Client: The target is an anti-sigma factor antagonist from Actinophytocola sp., or possibly one domain of it: MERVLLDLAQEMVGDAVVVRAAGEIDLVSAPEFRSHLERACAHATPPEHVVADLTGVSFLGSAGLSVLLDIDERCRNRHTPLRVVATSPGTVRPLQVTGLDRVLNVVASLTEVPRPR

The starting minibinder is: MEEFSEEEIEKAIKAYLRMLDDILKRVARRLAKDEEERKKLLKKMKKKVRKDFRENPEKIISAFLDEFEIELKQ

A model of the two together, with the target as the first chain:
């Protein structure tokens, strides 16, 4: 069975429009990654937010970093903030080296969000 | 001895910095309060990128192979 370089799926989880990515985000796959995140951002309405779940991503290249920065700006302007889940060295290291981990809301996992009693 | 020369490594580092240039500038602009701080931060960030590259150049070059081919043609 053959697999594409990047698998993408979207789903709604509570108040989050989640884009799950698996594989490599590089110059070739970044346009599809961008397209899915743009779609998620367009569909989200406050108080919803967008999640880029990179748990299954083994490599995050410069094109993917640019996508995340662009989408972060778009989501912030729409008041549907972006959260990025990154756990592997292939995603965490590029975010740290570029300082994007200080600009984006990067988390190690989706955390449980308390709801009003 | 026909290994990677320091000149070849430095050329590759410059290509890597060009790939990241827009991202680093945008991050520095978001984090700095004024232009003086932005310039200092950007220089600091570029030094970190150089250090990261020198620690494992083959891994970075192979990961960005197509992008390096474009940048190295300059």
């Amino acid at each position: 069975m053959e697999r594409v370089l990047l698998d993408l799926a979207q789903e709604m989880v509570g108040d989050a429009v989640v884009v799950r990515a698996a594989g490599e985000i590089d110059l070739v796959s970044a346009p599809e990654f961008r397209s899915h995140l743009e779609r998620a951002c367009a569909h989200a309405t406050p108080p919803e937010h967008v999640v880029a779940d990179l748990t299954g991503v083994s490599f995050l290249g410069s094109a993917g970093l640019s996508v995340l920065l662009d989408i972060d700006e778009r989501c912030r302007n729409r008041h549907t903030p972006l959260r990025v889940v990154a756990t592997s060295p292939g995603t965490v290291r590029p975010l740290q080296v570029t300082g994007l981990d200080r600009v984006l809301n990067v988390v190690a996992s989706l955390t449980e969000v308390p709801r009003p009693r | 001895m026909e290994e990677f020369s320091e000149e070849e490594i430095e050329k590759a580092i410059k290509a890597y910095l060009r790939m990241l240039d827009d991202i680093l500038k945008r991050v520095a602009r978001r984090l700095a309060k004024d232009e003086e701080e932005r310039k200092k931060l950007l220089k600091k960030m570029k030094k970190k990128v150089r250090k990261d590259f020198r620690e494992n150049p083959e891994k970075i070059i192979s990961a960005f192979l197509d992008e390096f081919e474009i940048e190295l043609k300059q």

Consultant: Every structure and outcome here is a computer prediction, and none is a laboratory measurement.

Client: How does the binder fare with p.Arg26Lys and p.Val27Ile in helix 1, plus p.Phe64His in helix 3?

Consultant: It comes out behind in the prediction. Lys26 keeps arginine's salt bridge to the target's Asp70 but loses the one to Glu73. Ile27 shifts from the target's Val103 toward Thr98, and His64 holds Phe59 while giving up Gly61 and Ser62. Any of these could contribute. The starting design stays as the parent sequence.

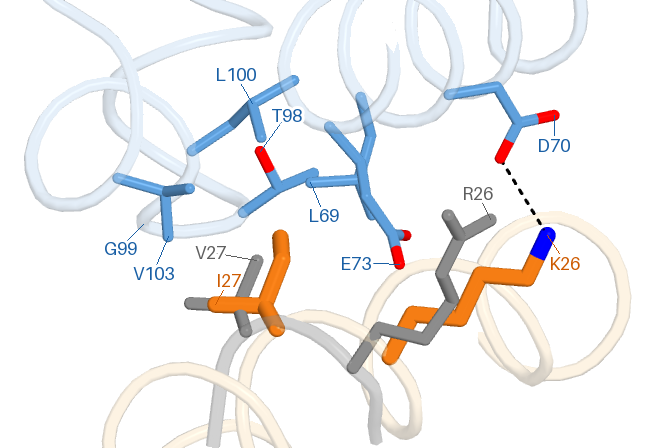
Binder substitutions p.Val27Ile and p.Arg26Lys near Asp70, Glu73, Thr98 and Val103, with old side chains gray, new ones orange and target residues blue. Dashes in these pictures mark polar contacts in a single prediction; a bond that most other predictions lack is treated as absent in the text.

Client: What about p.Leu31Tyr, p.Asp52Glu and p.Glu67Ala, one in each helix?

Consultant: Predicted affinity is far lower, and no reliable complex emerges. In the parent sequence, Leu31 lies against the target's Arg102 and Val103, Asp52 against Val97, and Glu67 hydrogen-bonds to Ser62. Tyrosine may be too bulky, but the trial cannot separate the substitutions.

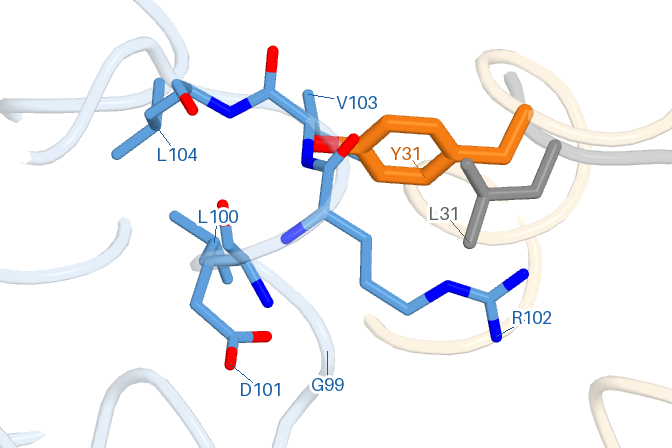
The p.Leu31Tyr variant overlaid on the parent pose, near the target's Arg102 and Val103.

Client: And p.Glu55Val in helix 2 with p.Glu67Arg?

Consultant: The prediction is essentially unchanged, so the parent sequence stays. Val55 loses a faint contact with the target's Arg93. Arg67 trades the hydrogen bond to the target's Ser62 for salt bridges with Glu24 and Asp26 and packing on Phe59. Position 67 seems able to find partners with either charge.

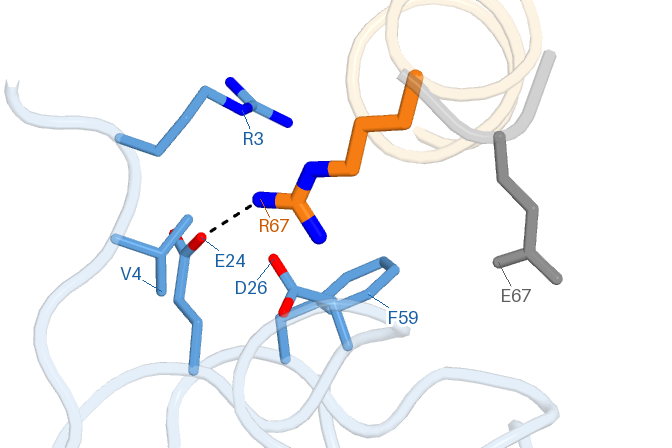
Substitution p.Glu67Arg near the target's Glu24, Asp26 and Phe59, with the old binder overlaid on the new pose.

Client: What if p.Glu67Arg comes with p.Ile23Met and p.Val27Glu in helix 1?

Consultant: That falls far behind in the prediction, with no dependable placement. Arg67 is tolerated in the previous trial, which points toward helix 1. Ile23 normally meets the target's Ser62, Leu65, Thr98 and Leu100, while Val27 covers Gly99, Leu100 and Val103. Burying a charge on that largely nonpolar patch is probably costly.

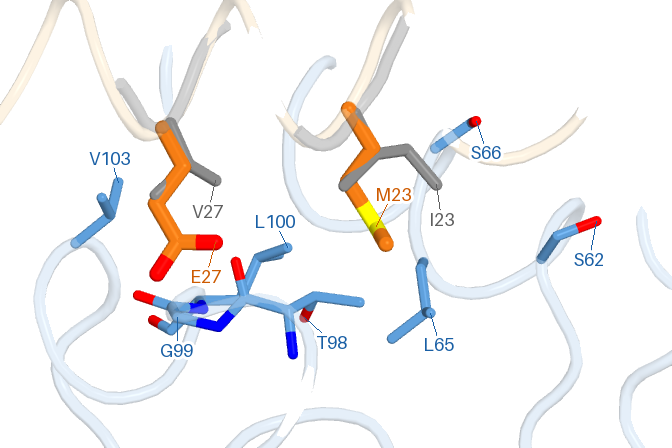
Substitutions p.Val27Glu and p.Ile23Met overlaid on the parent pose, near the target's Leu65, Leu100 and Val103.

Client: How about p.Met19Leu and p.Val27Ala, with p.Val49Asp in helix 2?

Consultant: Predicted affinity drops sharply, and the binder's position becomes uncertain. Met19 and Val49 originally just graze the target's Ser62 and Val97, respectively. Alanine may underfill Val27's space, and Asp49 may put a charge beside nonpolar surface.

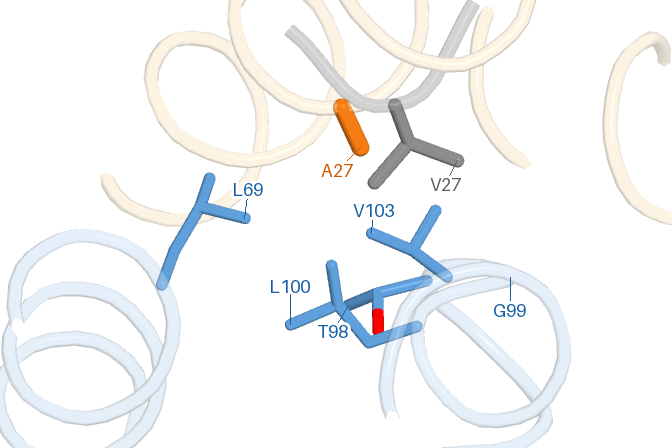
Substitution p.Val27Ala near the target's Gly99, Leu100 and Val103.

Client: What happens with p.Arg26Met, p.Val27Ser and, in helix 2, p.Met45Thr?

Consultant: This variant trails far behind in the prediction. Met26 lies along the target's Ser66, Leu69 and Asp70 but cannot form arginine's salt bridges. Small, polar Ser27 only brushes the patch that valine covers. Thr45 loses a light contact with the target's Thr98, and binder Leu20 loses its packing there too.

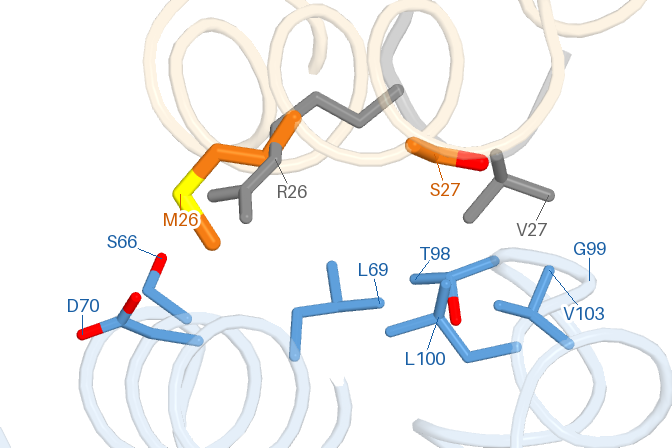
Substitutions p.Arg26Met and p.Val27Ser near the target's Leu69, Asp70, Leu100 and Val103.

Client: And p.Val27Leu with p.Phe64Asn?

Consultant: Predicted affinity is lower. Leu27 keeps valine's contacts with the target's Gly99, Leu100 and Val103, whereas Asn64 retains Phe59 but loses Gly61 and Ser62. His64 shows the same loss, suggesting that a larger ring suits this site, though both trials also alter position 27.

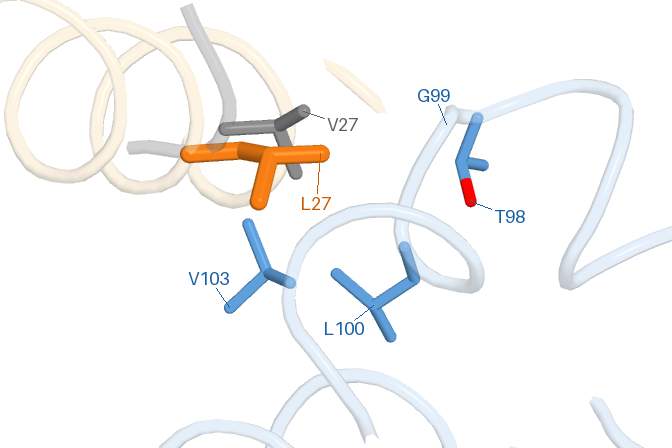
Substitution p.Val27Leu near the target's Gly99, Leu100 and Val103.

Client: What do p.Arg30Gln and p.Leu31Pro do in helix 1?

Consultant: They put the design far behind in the prediction, without a trustworthy pose. Glutamine cannot make Arg30's salt bridges to the target's Asp72 and Glu73. Proline replaces the leucine that rests on the target's Arg102 and Val103 and, lacking a backbone amide hydrogen, may also distort the helix.

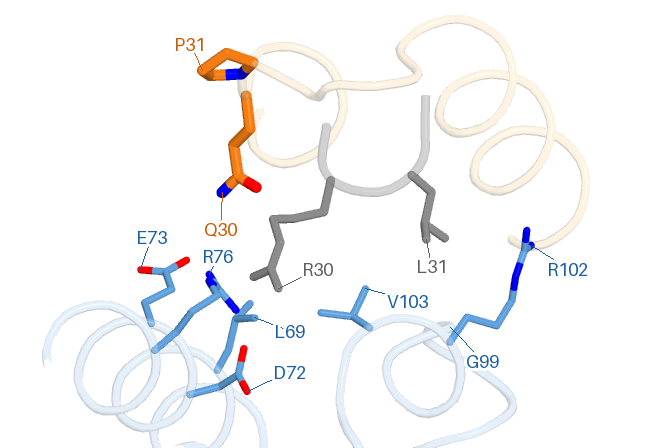
Substitutions p.Arg30Gln and p.Leu31Pro overlaid on the parent pose, near the target's Asp72, Glu73, Arg102 and Val103.

Client: How about p.Asp34Ser in a loop, with p.Phe64Tyr and p.Asp66Glu in helix 3?

Consultant: This comes out ahead in the prediction and becomes the parent sequence. Tyr64 preserves the ring's packing on the target's Phe59, Gly61 and Ser62 and adds a hydrogen bond to the Ser62 backbone. Position 34 stays off the interface, and Glu66 now skims the target's Val28. Elsewhere, binder Lys48 hydrogen-bonds to the target's Gln96 backbone, and binder Glu55 pairs with Arg93. Tyrosine's hydroxyl is a plausible contributor, but its effect is not isolated.

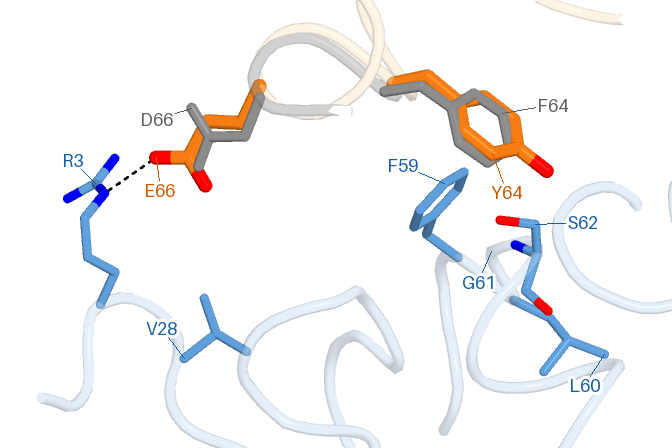
Substitutions p.Phe64Tyr and p.Asp66Glu near the target's Val28, Phe59, Gly61 and Ser62.

Client: From there, what about p.Leu20Ala and p.Val27Gln in helix 1?

Consultant: Predicted affinity is much lower, with no settled binding arrangement. Leu20 packs against the target's Ser62 and Thr98 in the parent sequence. Alanine likely leaves a gap there, while glutamine brings a polar amide to Val27's nonpolar site.

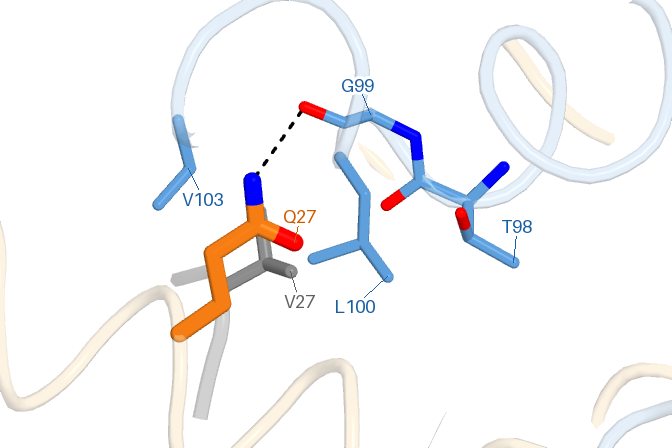
Substitution p.Val27Gln near the target's Gly99, Leu100 and Val103.

Client: And p.Leu20His with p.Val27Tyr?

Consultant: These also land far behind in the prediction, and the pose is unreliable. Both replace aliphatic side chains with rings bearing polar groups. Tyrosine may crowd the target's Gly99 and Leu100, and histidine may fit poorly against Thr98.

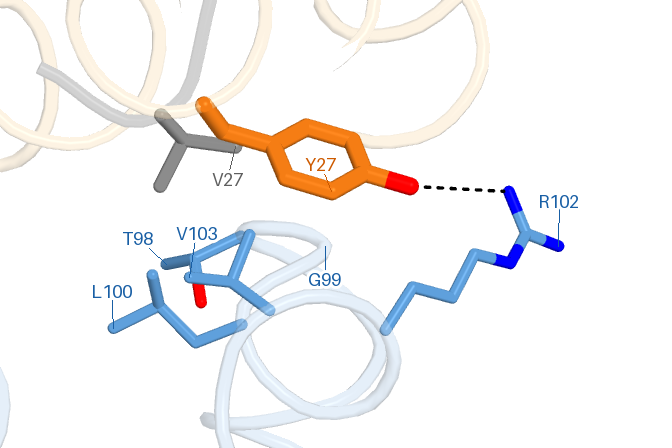
Substitution p.Val27Tyr near the target's Gly99, Leu100 and Val103.

Client: What about p.Met19Ile with p.Arg30Gln?

Consultant: Predicted affinity is about level, and neither is kept. Ile19 grazes the target's Ser62 as methionine does. Gln30 keeps the target's Val103 and loses the salt bridges to Asp72 and Glu73, but also escapes the like charge of Arg76, which may compensate. Binder Arg26 loses its Glu73 bridge and Tyr64 its hydrogen bond, so neither looks essential. This result also makes proline the likelier cause of the earlier drop with Gln30.

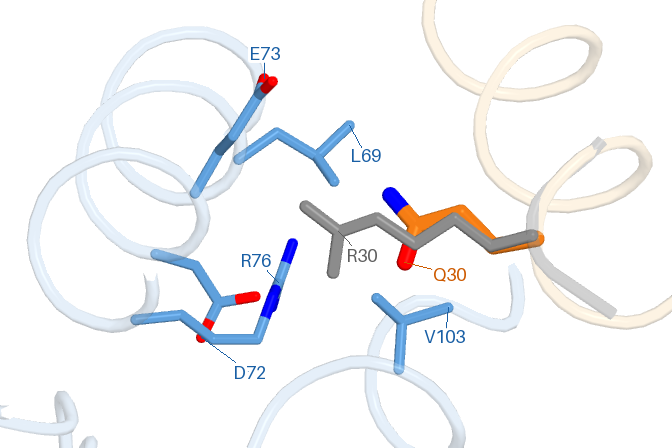
Substitution p.Arg30Gln near the target's Asp72, Glu73, Arg76 and Val103.

Client: How do p.Arg30Lys, p.Leu31Asp and p.Asp52Phe fare?

Consultant: They come out far behind in the prediction. Lys30 loses arginine's salt bridges yet stays near the target's positive Arg76. Asp31 pairs with the target's Arg102 but gives up leucine's packing there and on Val103. Phe52 rests on the target's Arg93 and Val97, without the salt bridge Asp52 makes to Arg93 in this parent sequence. Binder Ile23 and Lys48 lose contacts too. The new charge pair apparently cannot offset all this.

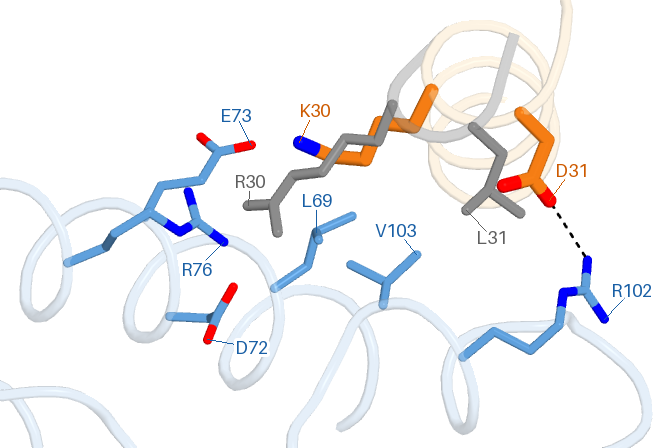
Substitutions p.Arg30Lys and p.Leu31Asp near the target's Arg76, Arg102 and Val103.

Client: And p.Leu20Asp, p.Lys48Tyr and p.Glu67Ala, across the three helices?

Consultant: Predicted affinity falls steeply, leaving no credible complex. Aspartate puts a charge where Leu20 packs on the target's Thr98. Tyrosine replaces the lysine bonded to the target's Gln96 backbone, and alanine cannot reproduce Glu67's hydrogen bond to Ser62. Each could matter.

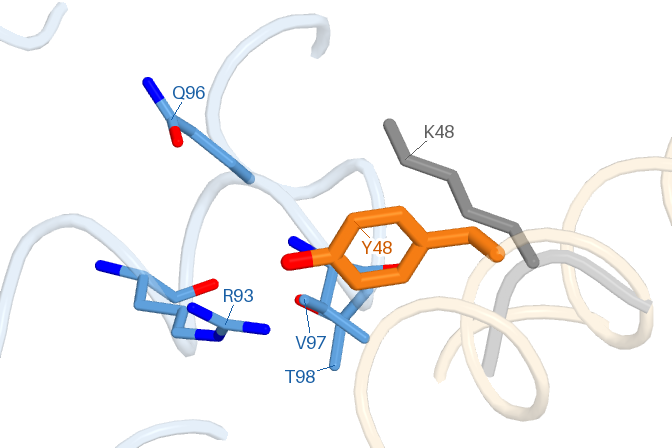
The p.Lys48Tyr variant overlaid on the parent pose, near the target's Gln96 and Val97.

Client: What about p.Met45Leu in helix 2 and p.Ala63Gln in helix 3?

Consultant: Predicted affinity is higher, so both enter the parent sequence. Leu45 lightly touches the target's Val97, Thr98 and Gly99, where methionine reaches only Thr98. Gln63 packs on the target's Phe59 as alanine does, and binder Glu67 loses its hydrogen bond to Ser62. Leucine may fit more snugly, but these contacts do not clearly explain the gain.

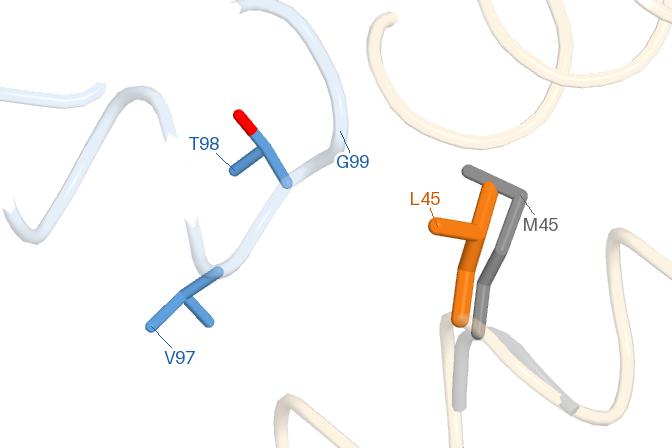
Substitution p.Met45Leu near the target's Val97, Thr98 and Gly99.

Client: And p.Lys25Arg in helix 1 with p.Ser62Glu in the binder's helix 3?

Consultant: The prediction barely moves, and the parent sequence stands. Neither position makes lasting contact with the target before or after, which probably explains the tolerance.

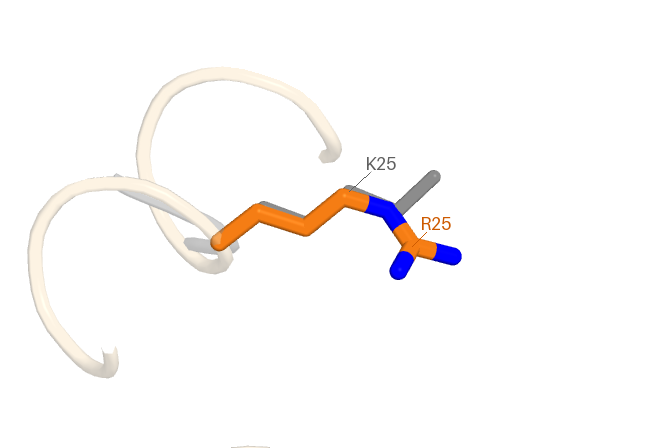
Substitution p.Lys25Arg, with no target residue close enough to be drawn.

Client: What if p.Ser62Glu comes with p.Ala12Leu and p.Ile23Thr in helix 1?

Consultant: Predicted affinity is again about the same, so none is carried forward. Binder positions 12 and 62 remain clear of the target. Thr23 packs on the target's Leu69 and Thr98, replacing isoleucine's contacts with Ser62, Leu65, Ser66 and Leu100. Threonine shares isoleucine's branched shape, which may help it find another fit.

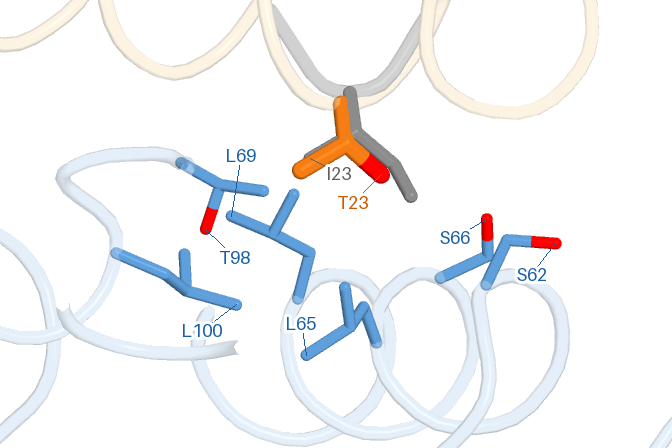
Substitution p.Ile23Thr near the target's Leu65, Leu69, Thr98 and Leu100.

Client: Which design is best overall?

Consultant: The one carrying p.Asp34Ser, p.Met45Leu, p.Ala63Gln, p.Phe64Tyr and p.Asp66Glu. It comes out far ahead of the start in the prediction, with a confidently modelled interface.

Its sequence is: MEEFSEEEIEKAIKAYLRMLDDILKRVARRLAKSEEERKKLLKKLKKKVRKDFRENPEKIISQYLEEFEIELKQ

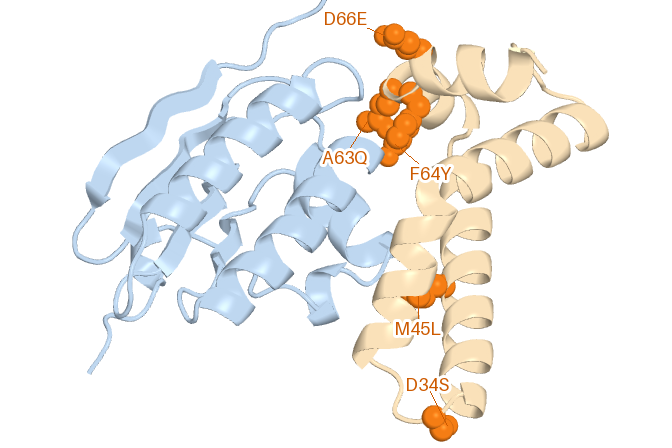
The whole final complex, with the target pale blue, the binder pale orange and side chains that differ from the start as orange spheres.

Client: So what does this target want from a binder?

Consultant: The predictions favor an aliphatic face on helix 1, with Leu20, Ile23, Leu24, Val27 and Leu31 covering the target's Leu65 and its stretch from Thr98 to Val103. Position 23 tolerates threonine. Beside that face, Arg26 pairs with the target's Asp70 and Glu73, while Arg30 appears replaceable by glutamine.

On helix 2, they favor nonpolar Leu45 and Val49 near the target's Val97, Lys48 bonding to the Gln96 backbone, and acidic Asp52 and Glu55 facing Arg93. On helix 3, they favor Gln63 against the target's Phe59 and a large aromatic at 64, with tyrosine also bonding to the Ser62 backbone.

Substitutions always come in groups here, so individual preferences are inferences. Still, the predictions argue against small, polar, charged or aromatic replacements at binder positions 20 and 27, against proline, aspartate or tyrosine at 31, and against histidine or asparagine at 64.